Nanobody Recognition of a NADAR Family Protein

The target was a NADAR family protein from Alphaproteobacteria, possibly a single domain of it. Its site was largely helical, combining aromatic and aliphatic side chains with charged groups and neighbouring loops. The binder was a 125-residue nanobody, numbered sequentially rather than by an antibody scheme. All structures and outcomes here came from computation, not measurement, and real binding may differ.

Target sequence: MSGERFTFFWSGPFSQWHKSPFSLDGILYNTAEQYMMHAKALLFGDEEMAARILEAREPRDQKALGRRVRGFDEAWWNAQARDIVYRGNRAKFTTHRDLLSVLLATEGTIIVEASPLDTIWGIGLAADDPDAQDRTKWRGTNWLGEVLTRLRDDLLAEQRSGGIAELEARAARKAAGRGR

Starting nanobody: EVQLVESGGGLVQPGGSLRLSCAASGVTSRRNSFGWFRQAPGKGREFVATHDYYRGRARTNYADSVKGRFTISRDNAGNSVYLQMNSLRAEDTAVYYCLFRRRSRGRSRYGHTYWGQGTQVTVSS

Predicted structure:
């Protein structure tokens, strides 16, 4: 369509399920999904579910527990979810030098979750669907893609002010600690 | 028995400003969360702005469509929440709802959500 360029994904480094250990606020998470579901449980005051989510190692289990969070309110979740996902992904991508490089390499594109079944976080279309190239035909709102695109742009702007060198040094230090 | 009373809606020209207020009564903790949502005719209710606490620190969030134009704030002396709306556009026309979310305490581990009755904002050229 009007000259927009897309980076499609539904697995790999941009996926919430990608194994990517990081610390945020003194807690170790193994995926962006684990952070998202833990933050959801805390948002609604379900401390029991929050603890179970931290114990769950597989993203499928983390998601399933998050769907059972008690006290859930869709309006409040929808108001908070993109900021939550942004914070988790910022920690993920600044912890791992390889992931940071992949994210920054998408400069000049809109990042798009080409998930055929997800109409909120993705576009509800597979990447090879001809309609995926035309944003007016998307079947979902691409919230994860929006968050990742914004995060990428924020980190590039920080790079122009010298901030990226500091983030890369932080990611390199964390990567060097993994071999123990 | 949280009660929310909204005010400050009305008719305004594009580019104008309005300040919405929401007075919450029955609130027992300063660390509760507040939000503003809106609903245009025939559309779903959408998030506008929120104020909550994360690890003891106040934080605000805004919908992308209002960032830089709207500001949520809170009166520390009382449980009043405000939405300052600047540079208003026709697409901001909606019923605006105040939302209050009580923090979980004691025997209940889950918060509760309370909605105001809404106040109409109409932006018309």
């Amino acid at each position: 369509m009007s000259g927009e360029r897309f980076t499609f994904f539904w697995s790999g480094p941009f996926s919430q399920w990608h194994k990517s250990p990081f610390s945020l606020d003194g807690i170790l998470y193994n995926t962006a999904e684990q952070y998202m579901m833990h933050a959801k449980a805390l948002l609604f005051g379900d401390e029991e579910m929050a603890a179970r989510i931290l114990e769950a190692r597989e993203p499928r289990d983390q998601k399933a527990l998050g769907r059972r969070v008690r006290g859930f309110d869709e309006a409040w979740w929808n108001a908070q979810a993109r900021d939550i996902v942004y914070r988790g992904n910022r920690a993920k991508f600044t912890t791992h030098r390889d992931l940071l490089s992949v994210l920054l390499a998408t400069e000049g594109t809109i990042i798009v979750e080409a998930s055929p079944l997800d109409t909120i976080w993705g576009i509800g279309l597979a990447a090879d669907d001809p309609d995926a190239q035309d944003r007016t035909k998307w079947r979902g709102t691409n919230w994860l893609g929006e968050v990742l695109t914004r995060l990428r742009d924020d980190l590039l702007a920080e790079q122009r002010s010298g901030g990226i060198a500091e983030l890369e040094a932080r990611a390199a230090r964390k990567a060097a600690g993994r071999g123990r | 028995e949280v009660q929310l009373v909204e005010s400050g809606g009305g008719l305004v020209q594009p580019g104008g400003s309005l300040r919405l207020s929401c007075a919450a009564s029955g609130v027992t903790s300063r660390r509760n969360s507040f939000g503003w949502f809106r609903q245009a005719p025939g559309k779903g209710r959408e998030f506008v702005a929120t104020h909550d606490y994360y690890r003891g620190r106040a934080r605000t969030n805004y919908a992308d469509s209002v960032k830089g134009r709207f500001t949520i704030s809170r009166d520390n002396a009382g449980n009043s929440v405000y939405l300052q709306m600047n540079s208003l556009r026709a697409e901001d026309t909606a019923v605006y709802y105040c939302l209050f979310r009580r923090r979980s305490r004691g025997r209940s581990r889950y918060g509760h959500t309370y909605w105001g009755q809404g106040t109409q904002v109409t932006v018309s050229s």

In the starting model, CDR1, CDR2 and CDR3 all met target Trp76, while framework residues covered target Ala75 and Ala79. Each mutant was built from, and compared with, the best design so far.

Mutant 1. F34I, L99F and Y110I were made together. Binder Phe34 (CDR1) had grazed target Trp76, Leu99 (CDR3) had rested against it, and Tyr110 (CDR3) had touched target Asp46 and Gly71 and hydrogen-bonded to Arg70. The mutant was predicted to bind far worse. It had no reliable placement on the target, so no single mutation could be blamed.

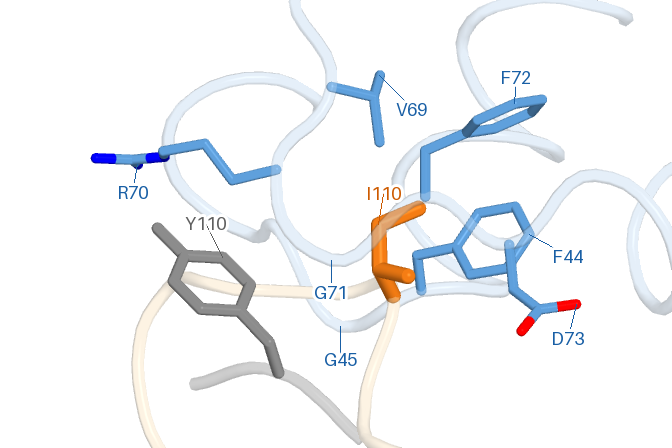
Y110I is overlaid on the earlier pose near target Arg70 and Gly71, with the old side chain gray, the new one orange and target residues blue. Each close-up shows one of several predicted models, with close polar atoms joined by dashes; the discussion ignores those that don't recur across predictions.

Mutant 2. L99M, R109N and Y110W altered CDR3, where Leu99 had met target Trp76 and both Arg109 and Tyr110 had lain near target Arg70. The combination was expected to reduce affinity greatly. The binding mode became uncertain despite the removal of a like-charge pairing.

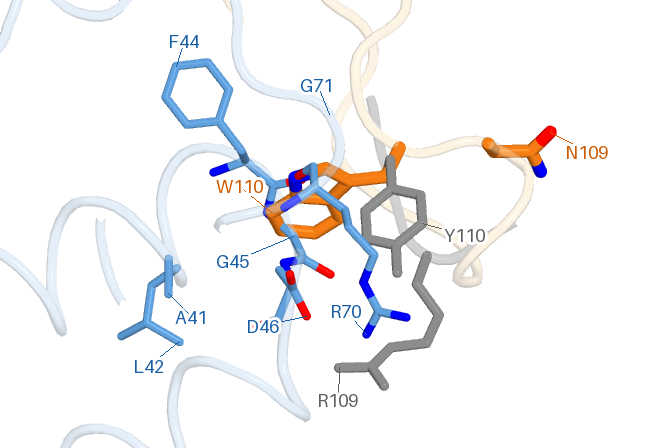
Y110W and R109N are overlaid on the earlier pose near target Asp46 and Arg70.

Mutant 3. S33Q, L99R and R101F replaced binder residues surrounding target Trp76; Arg101 had also touched target Phe44 and hydrogen-bonded to the Gly71 backbone. This was expected to be a much weaker binder, and no dependable complex emerged. Crowding, or a charge placed against the tryptophan, may have contributed.

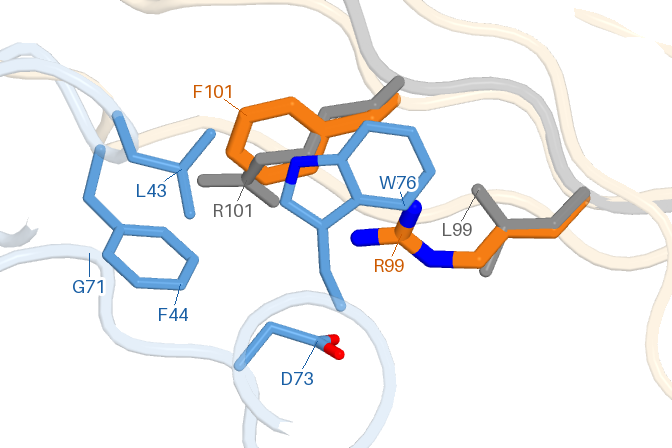
R101F and L99R are overlaid on the earlier pose near target Phe44 and Trp76.

Mutant 4. D52E, Y54R and R55P changed CDR2. Asp52 had lain against target Trp76, while Tyr54 and Arg55 had touched target Asp25, the tyrosine with a hydrogen bond. The set was predicted to be strongly deleterious. Docking was unresolved, though proline could plausibly have distorted the loop.

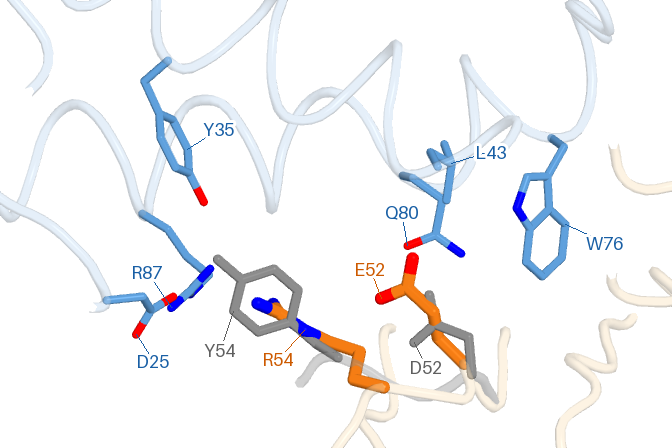
Y54R and D52E are overlaid on the earlier pose near target Asp25 and Trp76.

Mutant 5. R59S alone removed a CDR2 positive charge close to target Arg87. Far worse binding was predicted, with no trustworthy pose. The arginine apparently contributed something that outweighed any repulsion, although its starting contacts did not show what.

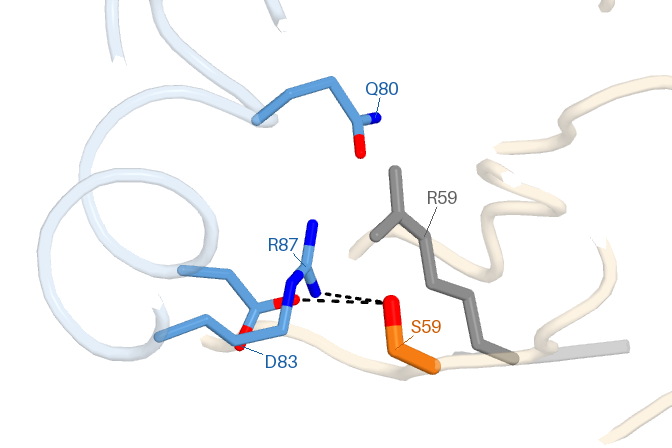
R59S is shown with target Gln80, Asp83 and Arg87.

Mutant 6. R55K and R59K exchanged the binder arginines beside target Asp25 and Arg87, and L99W enlarged a residue touching target Trp76. A large loss of affinity was expected, and the complex was poorly defined. Lysine retained the charge but lacked arginine's flat hydrogen-bonding group; tryptophan's bulk was another possible cause.

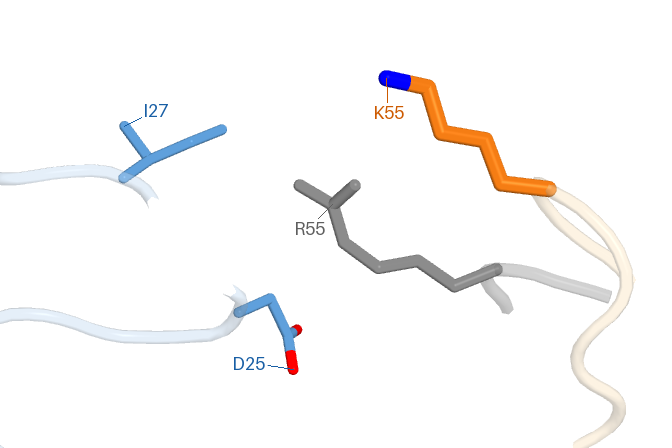
R55K is overlaid on the earlier pose near target Asp25 and Ile27.

Mutant 7. G106D, R109V and Y110G fell in CDR3. Gly106 had made no persistent contact, whereas Arg109 and Tyr110 had adjoined target Arg70. The mutant was predicted to bind worse. Without a credible pose, lost contacts could not be distinguished from altered loop shape.

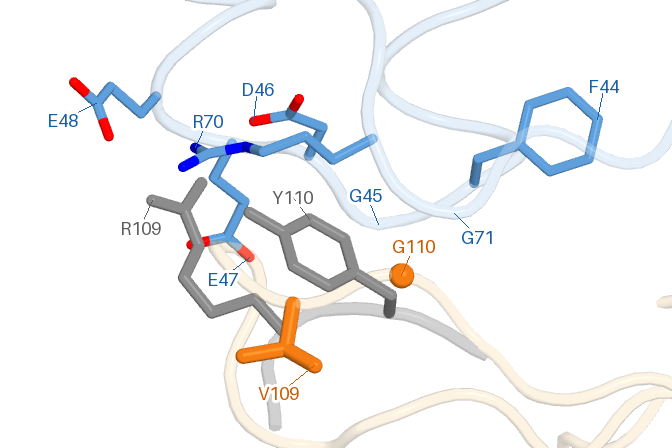
Y110G and R109V are overlaid on the earlier pose near target Asp46 and Arg70.

Mutant 8. S33I put a branched hydrocarbon in place of the CDR1 serine against target Trp76. It was predicted to be severely deleterious and left the nanobody's position uncertain. Together with the glutamine in mutant 3, this suggested little room for a larger side chain.

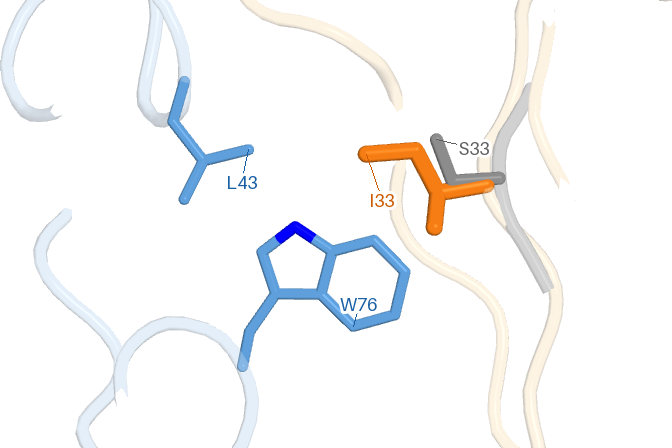
S33I is overlaid on the earlier pose near target Leu43 and Trp76.

Mutant 9. R55I replaced the CDR2 arginine that had touched target Asp25. A much weaker binder was expected, with no settled orientation. Isoleucine probably lacked the reach and charge to complement the aspartate.

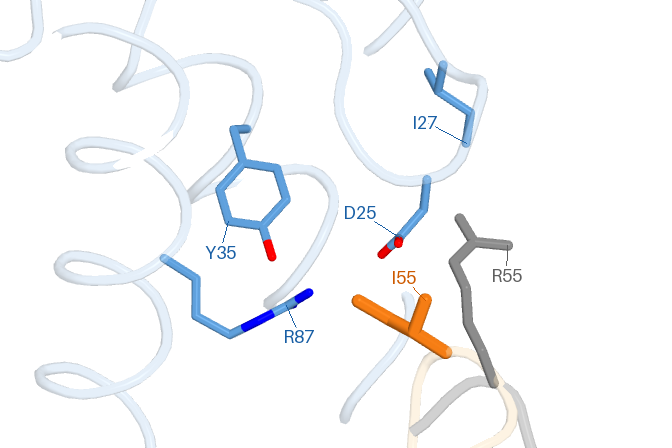
R55I is overlaid on the earlier pose near target Asp25 and Ile27.

Mutant 10. F34V, R109P and G111D changed peripheral binder residues: Phe34 had brushed target Trp76, Arg109 had approached Arg70, and Gly111 had skimmed Phe44. They were expected to reduce affinity sharply. No convincing pose remained, perhaps because adding proline and removing glycine restricted CDR3.

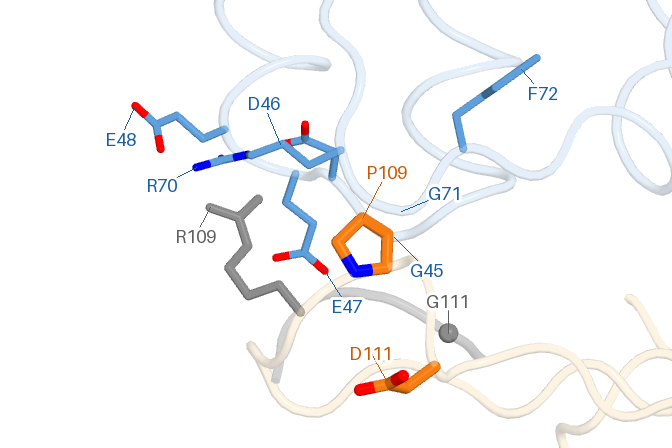
R109P and G111D are overlaid on the earlier pose near target Gly45, Asp46 and Arg70.

Mutant 11. T50L, R55Y and Y110E were combined. Binder Thr50 had touched target Trp76 and hydrogen-bonded to Gln80, Arg55 had met Asp25, and Tyr110 had bonded to Arg70. Binding was predicted to be far worse, and the interface could not be assigned. Leucine could not have kept the threonine's side-chain hydrogen bond, one of several possible costs.

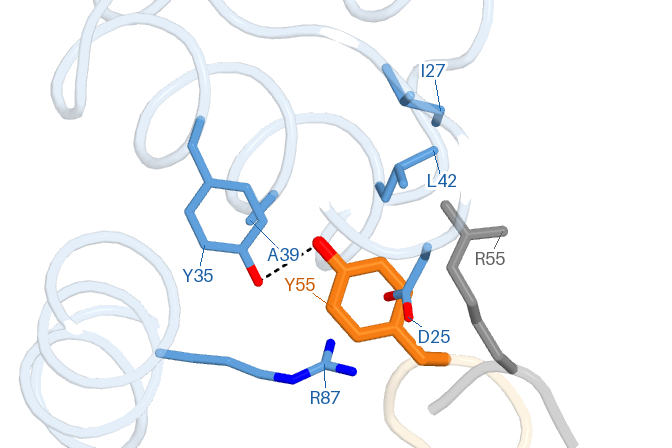
R55Y is shown with target Asp25, Ile27 and Leu42.

Mutant 12. D52F substituted a phenyl ring for the CDR2 carboxylate against target Trp76. It was expected to enhance affinity greatly and became the best design so far. Phe52 nestled among target Leu43, Trp76 and Gln80. Binder Tyr54 left target Asp25 for Ala39 and Leu42, Arg55 lost its close fit against Asp25, and Thr50 pressed closer to Gln80. The ring probably filled a largely nonpolar patch where an acid had been costly to bury.

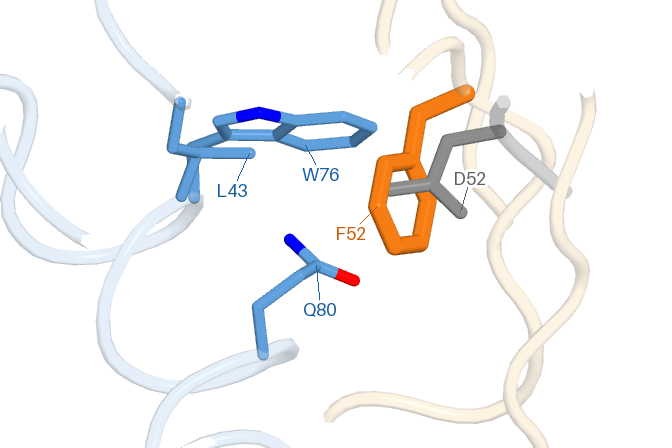
D52F is shown with target Leu43, Trp76 and Gln80.

Mutant 13. G106D, now alone, changed the CDR3 glycine that lacked a lasting target contact. It was predicted to be highly deleterious. Asp106 also made no regular contact, and binder Asp64 gained a salt bridge to target Arg150. The contacts did not explain the loss; the loop may have needed glycine's backbone freedom.

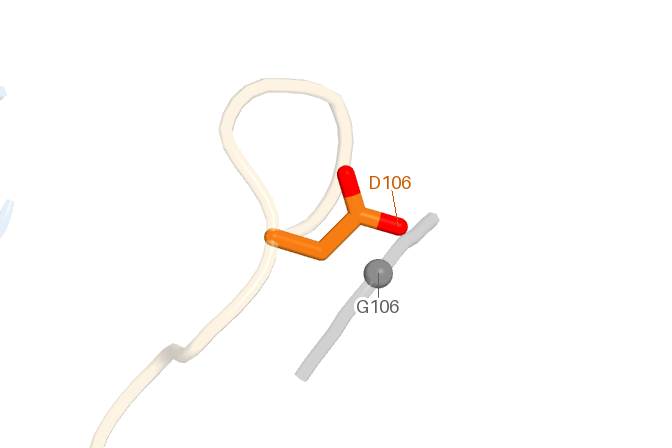
G106D is shown with no target residue close enough to draw.

Mutant 14. R55F removed an arginine that, in the Phe52 design, formed a salt bridge with target Asp25 and touched Leu42. The mutant was expected to be a weaker binder. Phe55 contacted target Asp25, Ile27, His38 and Leu42. Binder Tyr54 traded Leu42 for a hydrogen bond to target Tyr35, and Tyr110 lost its bond to Arg70. Broader packing apparently could not replace the ion pair.

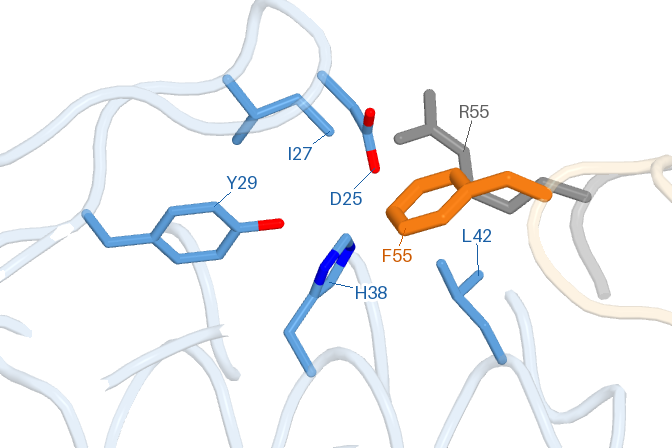
R55F is shown with target Asp25, Ile27, His38 and Leu42.

Mutant 15. S33G and F34M altered the CDR1 residues beside target Trp76, and T113S trimmed a CDR3 threonine that had touched and hydrogen-bonded to target Asp73. The mutant was predicted to bind better, and all three mutations were carried forward. Gly33 and Met34 only grazed Trp76, while Ser113 kept the hydrogen bond. Binder Tyr54 reached target Leu43, Ser104 bonded to the Phe44 backbone, and Asn61 switched its bond from the Ala79 backbone to Gln80. Reduced bulk may have let the loops settle, but no mutation could be credited individually.

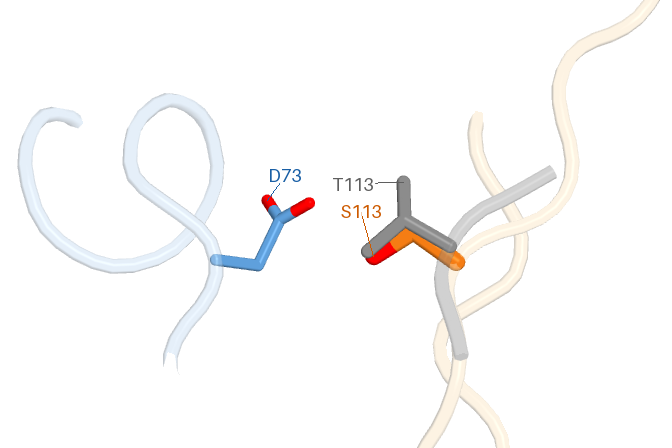
T113S is shown with target Asp73.

Mutant 16. F52Y and Y54F exchanged the binder rings covering target Ala39, Leu42, Leu43, Trp76 and Gln80, while S104R replaced the serine bonded to the target Phe44 backbone. The set was predicted to be neutral and was not kept. Both rings retained their partners, suggesting that the hydroxyl mattered little. Arg104 bonded to the target Gly45 backbone but brought like charge against Arg70, from which binder Tyr110 withdrew.

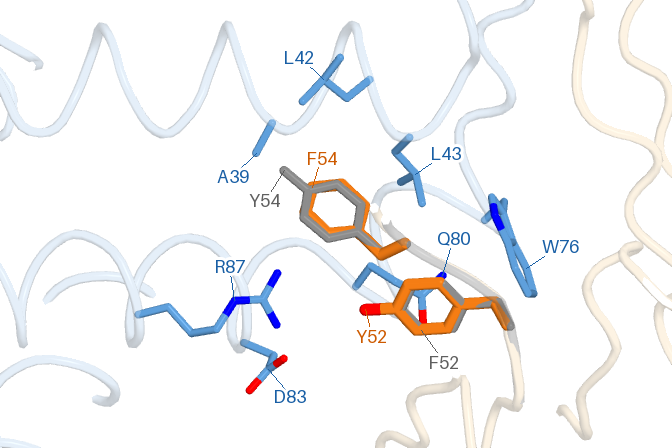
Y54F and F52Y are shown with target Ala39, Leu42, Leu43 and Trp76.

Mutant 17. R55H, R59E and R101Y replaced three binder arginines. Arg55 and Arg59 had formed salt bridges with target Asp25 and Asp83, respectively, and Arg101 had engaged Phe44, Trp76 and the Gly71 backbone. The mutations were expected to reduce affinity. Tyr101 preserved those contacts and added target Asp73, but His55 and Glu59 disengaged, and Thr50 and Tyr54 lost some packing. The missing salt bridges were the likeliest cause.

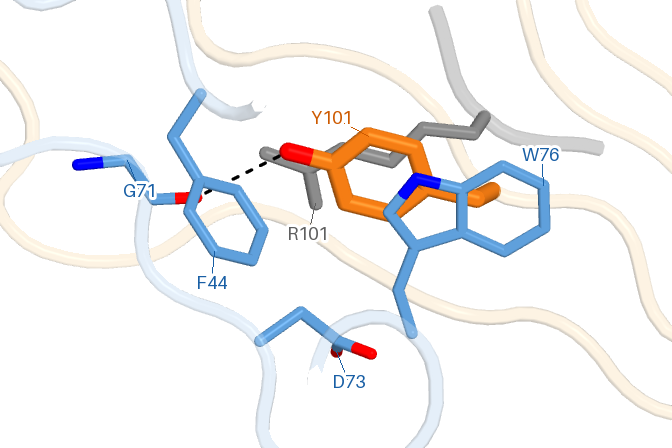
R101Y is shown with target Phe44, Gly71, Asp73 and Trp76.

Mutant 18. F52Y, R101Q and Y110G changed the binder ring against target Leu43, Trp76 and Gln80, the arginine bonded to the Gly71 backbone, and the tyrosine bonded to Arg70. Affinity was expected to stay about the same, and the mutations were not retained. Tyr52 added a hydrogen bond to target Arg87. Gln101 still touched Phe44 and Trp76 but lost the backbone bond, Gly110 merely brushed Gly71, and Tyr54 left Leu43. Either gains offset losses or these contacts contributed little.

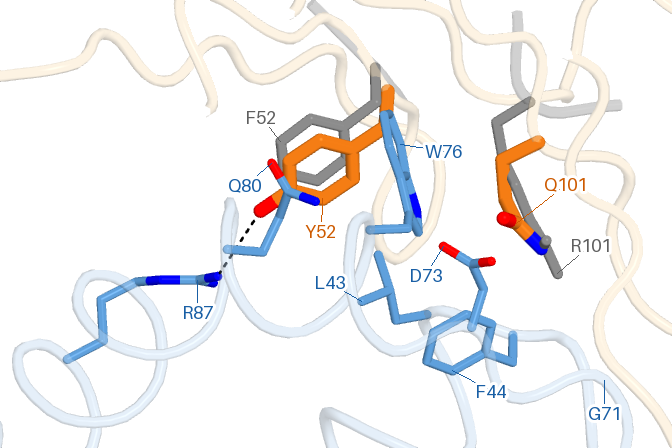
F52Y and R101Q are shown with target Leu43, Phe44, Trp76 and Arg87.

The best design overall was mutant 15, carrying S33G, F34M, D52F and T113S. It was predicted to bind far better than the starting nanobody, with a confidently modelled interface.

Final nanobody: EVQLVESGGGLVQPGGSLRLSCAASGVTSRRNGMGWFRQAPGKGREFVATHFYYRGRARTNYADSVKGRFTISRDNAGNSVYLQMNSLRAEDTAVYYCLFRRRSRGRSRYGHSYWGQGTQVTVSS

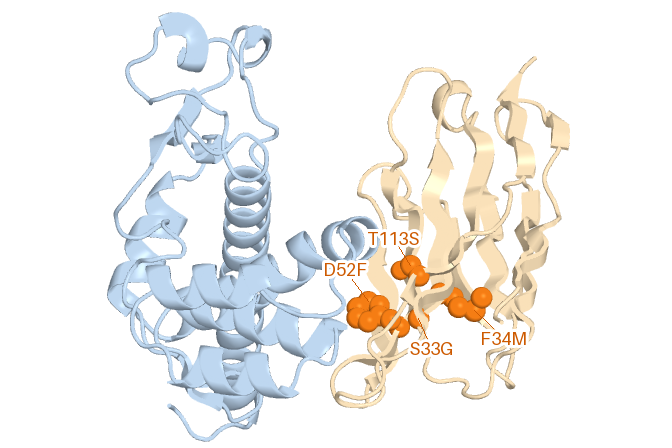
The whole final complex shows the target in pale blue, the binder in pale orange and the side chains differing from the start as orange spheres.

The predictions favored, above all, an aromatic ring at binder position 52 against target Leu43, Trp76 and Gln80, with another at 54 over Ala39, Leu42 and Leu43. Phenylalanine and tyrosine both appeared acceptable. Binder Leu99 and Arg101 completed the cover of Trp76, and framework Phe37, Phe47 and Trp115 lay over target Ala75 and Ala79.

Around this core, the models favored arginines at binder positions 55 and 59, facing target Asp25 and Asp83, and small polar residues at 50, 61 and 113 to hydrogen-bond with target Gln80 and Asp73. Arg101 and Tyr110 appeared replaceable in at least one combination. The changes to avoid, by prediction, were an acid at 52, added bulk at 33, loss of either salt-bridging arginine, and aspartate in place of Gly106.